User: The surface this binder covers is mostly helical, with hydrophobic patches and charged loop residues. It belongs to a MarR family winged helix-turn-helix transcriptional regulator from Marivivens.

Target: MASPSVGELMTRFGMAAQLFQTRLEAGLAPYGLTIPQMSVLSHLVALAKPLRVTEIARAVEVGQPAVTKMLTKFENAGWVGFITSAEDRRSKAVVATDNGRKLLAEVQQSIFPTLGGFFSEWKSEDLANFSEYLKKVIQLMDDRPQTNI

Starting minibinder: MRYVLLFHNFGLAMIMSDPENPEGARAIRRLFRELIEEFAREGADPDELLSAARNFRRTIEEWVATLPPEHRERYRGVLEEIEEYERRLERR

How do they meet?

Model: The binder's N-terminal loop lies by target S39 and E61, and its first helix covers target F20, L24 and F112. Its second helix faces target R144, and its third runs along target V45 to K49. All structures and effects on binding here are computed predictions, not measurements. Each design is compared with the reference, the best so far.

User: What do the binder mutations F39V and N55V do?

Model: They are predicted to be tolerated, with no gain, so the reference stands. In helix 2, the smaller V39 only grazes target L47. In helix 3, V55 gives up hydrogen bonds to target V45 and R101 but rests against A46 and A48, which may compensate.

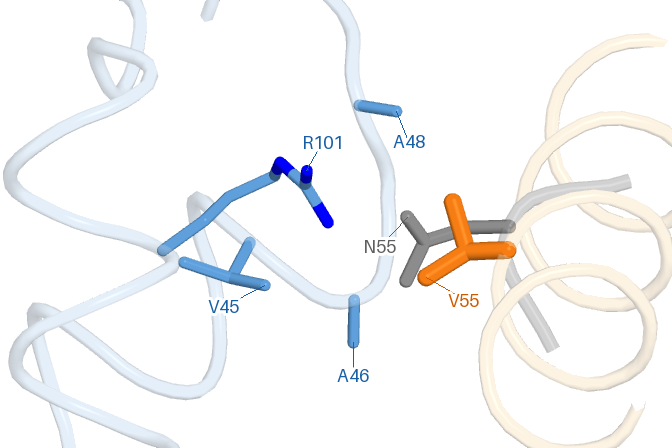
N55V near target V45, A46, A48 and R101, with the old side chain gray, the new one orange and target residues blue. Here and below, any dashes link polar atoms that lie close in one sampled model; a bond that most other predictions lack is treated as absent in the text.

User: And F10L with E42D?

Model: This design outperforms in silico and becomes the reference. F10, in helix 1, touches target L24, Q108, I111 and F112, while leucine keeps just I111. The shorter D42 loses its salt bridge to target R144, though binder R41 gains one with target D142. The contacts don't show which mutation helps.

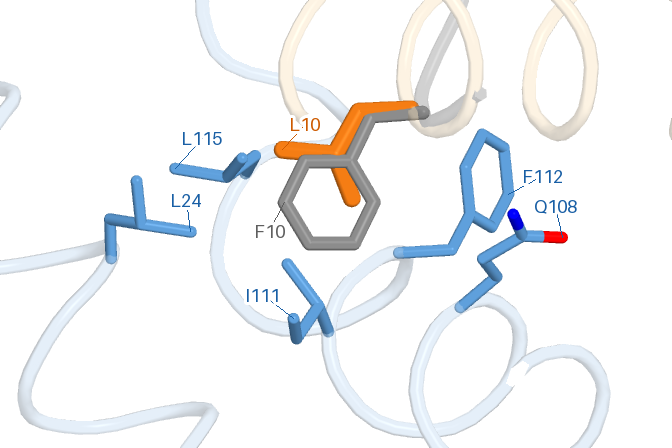
F10L among target L24, Q108, I111 and F112.

User: How about L10Y and S51N?

Model: The pair is inferior by the score and is dropped. Tyrosine reaches target L24, Q108 and F112 in place of I111, while N51 lacks serine's hydrogen bond to the target L47 backbone. Either could be responsible.

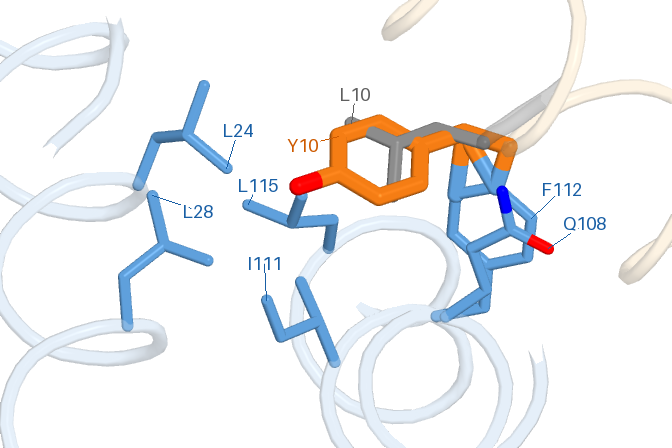
L10Y among target L24, Q108, I111 and F112.

User: What if L10Y comes with R2K?

Model: That underperforms too. In the N-terminal loop, lysine preserves the backbone hydrogen bond to target S39 and the contact with E61. Y10 touches target L24 and I111. Since both designs share it, I suspect the bulky, polar ring suits this hydrophobic pocket poorly.

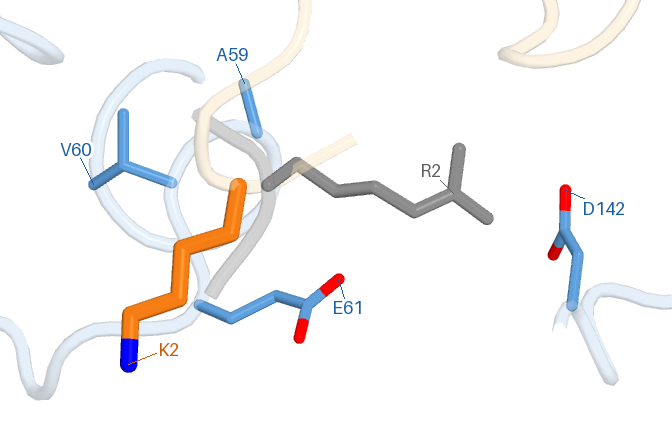
R2K beside target V60 and E61.

User: S51A together with N55Q?

Model: They are predicted to be severely damaging. Alanine has no hydroxyl to bond with the target L47 backbone, and the longer glutamine loses the hydrogen bond to target R101. Both barely reach the target, suggesting that helix 3 loses its hold.

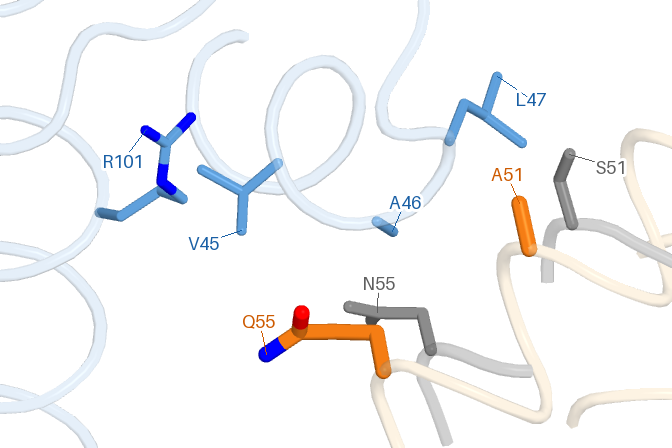
S51A and N55Q near target V45, A46, L47 and R101.

User: What about A52G?

Model: It is neutral by the score and is not kept. Alanine and glycine alike only brush target A46, so there is little contact to lose.

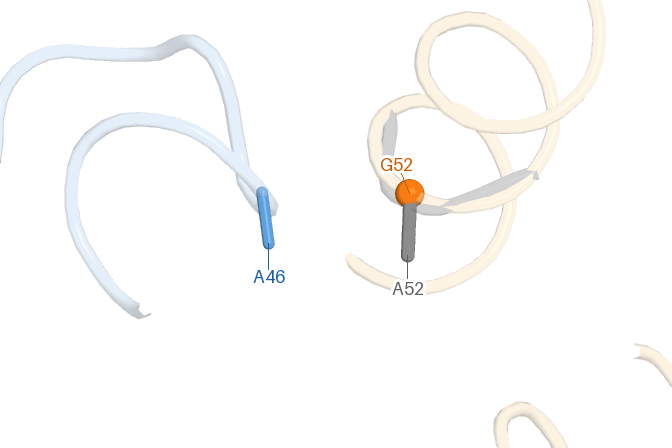
A52G beside target A46.

User: R2F plus R58G?

Model: Together they are expected to reduce affinity. F2 retains the contacts with target S39 and E61 but puts no positive charge near that glutamate. In helix 3, G58 removes both a like-charge clash and packing with target R101. Glycine may also weaken the helix, but the mutations can't be separated.

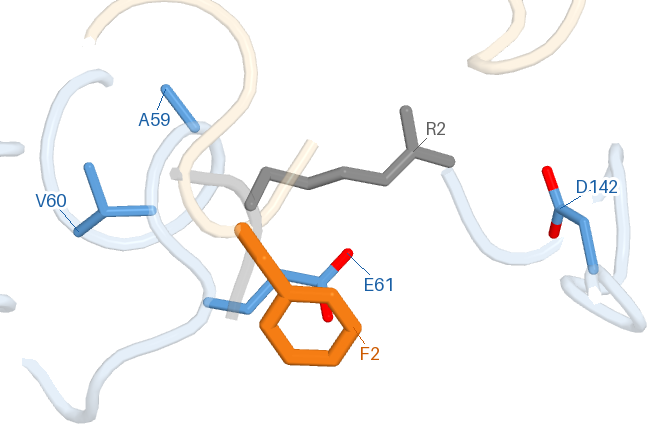
R2F beside target V60 and E61.

User: Does S17E matter?

Model: It performs about like the reference in silico, so serine stays. This helix 1 position shifts from target F112 to P113, and the new charge forms no salt bridge.

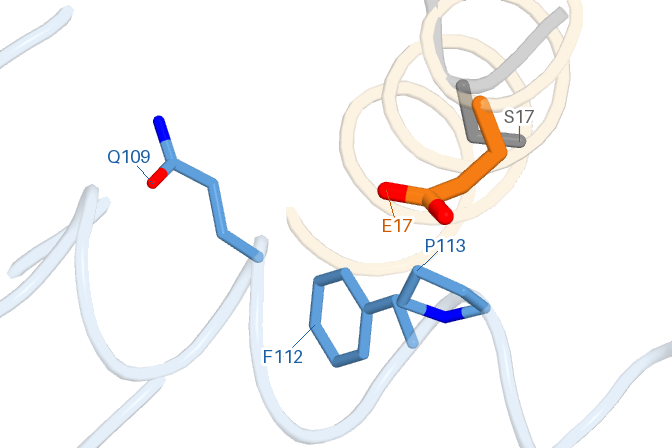
S17E near target F112 and P113.

User: And S51N alone?

Model: It is predicted to be tolerated, without an advantage, and is not adopted. Here asparagine maintains the hydrogen bond to the target L47 backbone. That points further to L10Y as the problem in their shared design.

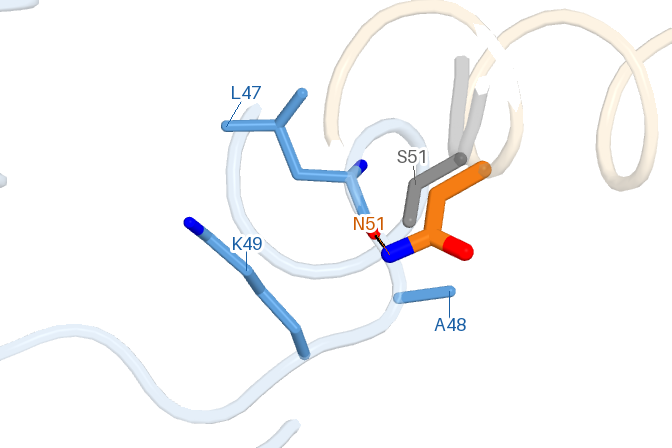
S51N beside target L47, A48 and K49.

User: What does S17N do?

Model: Predicted affinity hardly changes, and the reference remains. Asparagine loses the contact with target F112, so position 17 seems to contribute little.

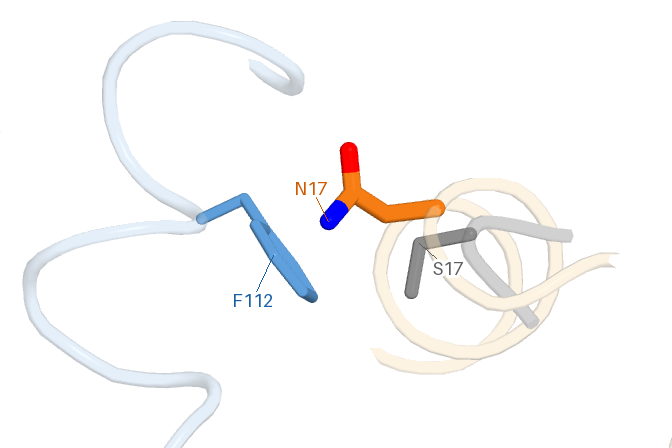
S17N near target F112.

User: D42E with A52L?

Model: These are predicted to stabilize the complex, and both carry forward. Restoring the longer glutamate recovers the salt bridge to target R144, while leucine lies against target A46 and L47, where alanine scarcely made contact. Both are plausible gains, and the reversal hints that F10L drove the earlier improvement.

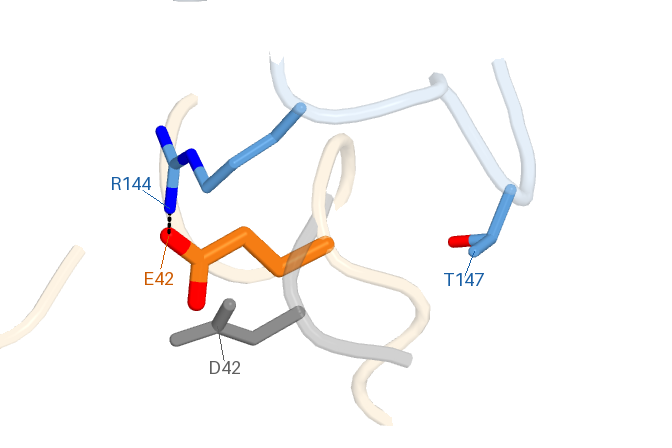
D42E near target R144 and T147.

User: How does M1W fare?

Model: It underperforms in silico, so methionine stays. Tryptophan still touches target R144, adding contact with I138 and a backbone hydrogen bond to E61. Those additions don't explain the decline.

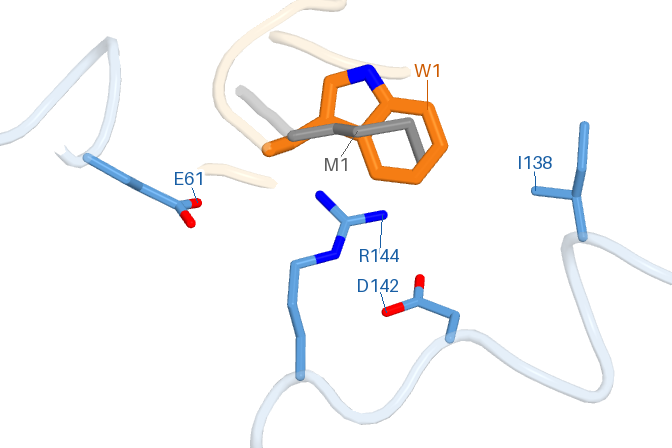
M1W among target E61, I138, D142 and R144.

User: And F7Y?

Model: It is expected to enhance affinity, giving a new reference. The ring in helix 1 still sits against target F20, and the hydroxyl shows no hydrogen bond to the target. Binder L6 gains contact with target F112 and binder L10 with target F20, so the benefit may come from how the helix settles.

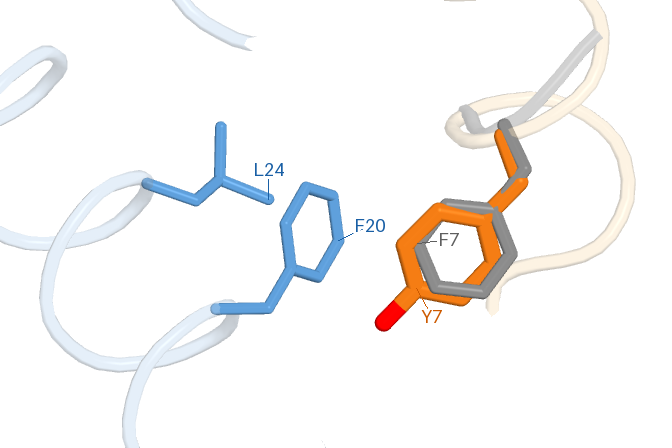
F7Y beside target F20 and L24.

User: What about R2V and N55V?

Model: The design is inferior by the score. V2 still touches target E61 but loses arginine's hydrogen bonds to it, while position 55 meets target A46 either way. N55V appeared in a tolerated pair, making R2V the likelier cause.

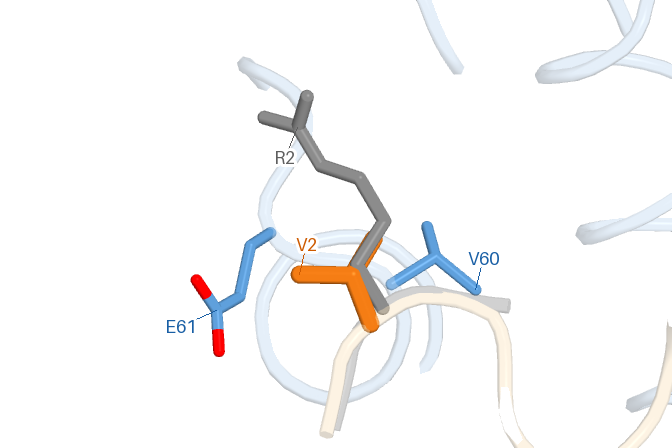
R2V beside target V60 and E61.

User: Y3F with L10F?

Model: This combination is predicted to destabilize the complex. In the N-terminal loop, Y3 lies against target I35, P36 and S39, whereas phenylalanine makes no lasting contact. F10 trades leucine's target partners F20, F112 and L115 for L24 and M38. Either change could be costly.

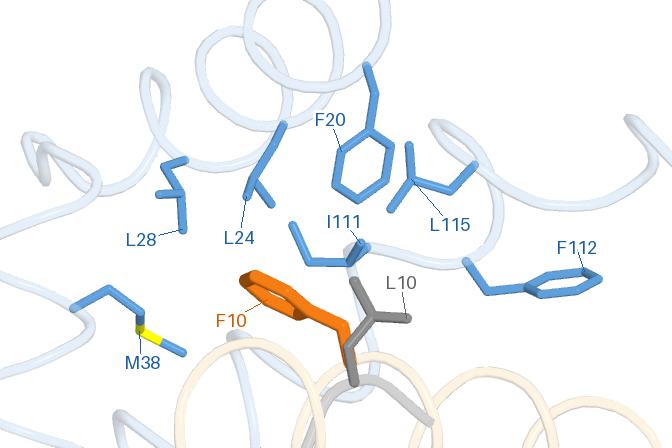
L10F among target F20, L24, M38, F112 and L115.

User: And L10F with M1W?

Model: These are also predicted to be damaging. W1 touches target D142 and R144, and F10 again loses target F20 and L115. M1W underperforms alone, so this says little about L10F itself.

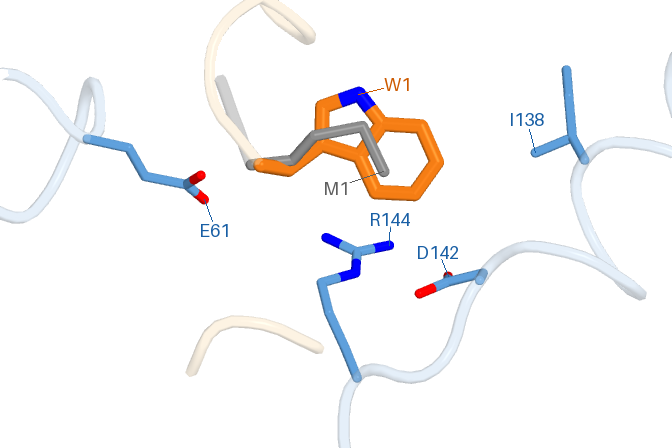
M1W near target E61, I138, D142 and R144.

User: What happens with N9S and A40E?

Model: The design is superior by the score and takes over as the reference. In helix 1, serine hydrogen-bonds to target Q108, which asparagine merely touches. Position 40, in helix 2, has no steady contact before or after. The new bond is a plausible reason, though an indirect effect of A40E is possible.

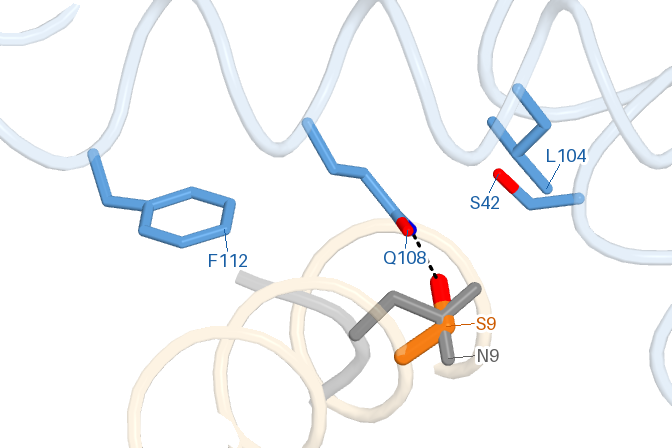
N9S near target S42, L104, Q108 and F112.

User: L5T and E48T?

Model: They are predicted to be advantageous, and both are kept. In helix 1, L5 rests on target S42, H43 and A46, whereas threonine hydrogen-bonds to the side chain and backbone of H43. In helix 3, T48 exchanges contact with target L47 for a hydrogen bond to K49. Small hydroxyl side chains appear to suit these polar partners, though neither mutation is isolated.

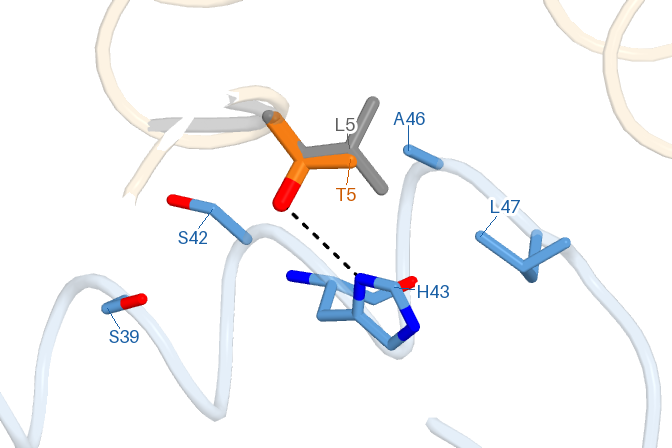
L5T beside target S42, H43 and A46.

User: Which design is best overall?

Model: That last one, which far outperforms the start in silico and has a confidently predicted interface. It carries L5T, F7Y, N9S, F10L, A40E, E48T and A52L, with E42 restored.

Final minibinder: MRYVTLYHSLGLAMIMSDPENPEGARAIRRLFRELIEEFEREGADPDTLLSLARNFRRTIEEWVATLPPEHRERYRGVLEEIEEYERRLERR

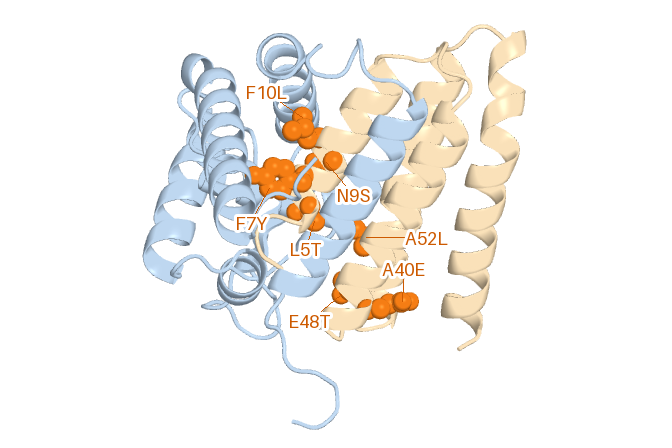
The whole final complex, with the target pale blue, the binder pale orange and side chains that differ from the start as orange spheres.

User: So what does this target want from a binder?

Model: The predictions favor a hydrophobic face on binder helix 1, with tyrosine at 7 against target F20 and L24, and leucine at 10. Around it they favor small hydrogen-bonding side chains: T5 for target H43, S9 for target Q108 and T48 for target K49.

On helix 2, the favored design pairs binder E38 and E42 with target R144, and binder R41 with target D142. On helix 3, it places L52 against target A46, with S51 and N55 bonding to the target backbone nearby. Its N-terminal loop keeps M1 and R2 by target E61, and Y3 on target I35 and S39. Position 17 appears permissive.

The predictions argue against tryptophan at 1 and especially against S51A combined with N55Q. Less firmly, since the evidence comes from paired mutations, they disfavor aromatic rings at 10 and hydrophobic replacements for R2. Additional contacts alone do not ensure better predicted binding.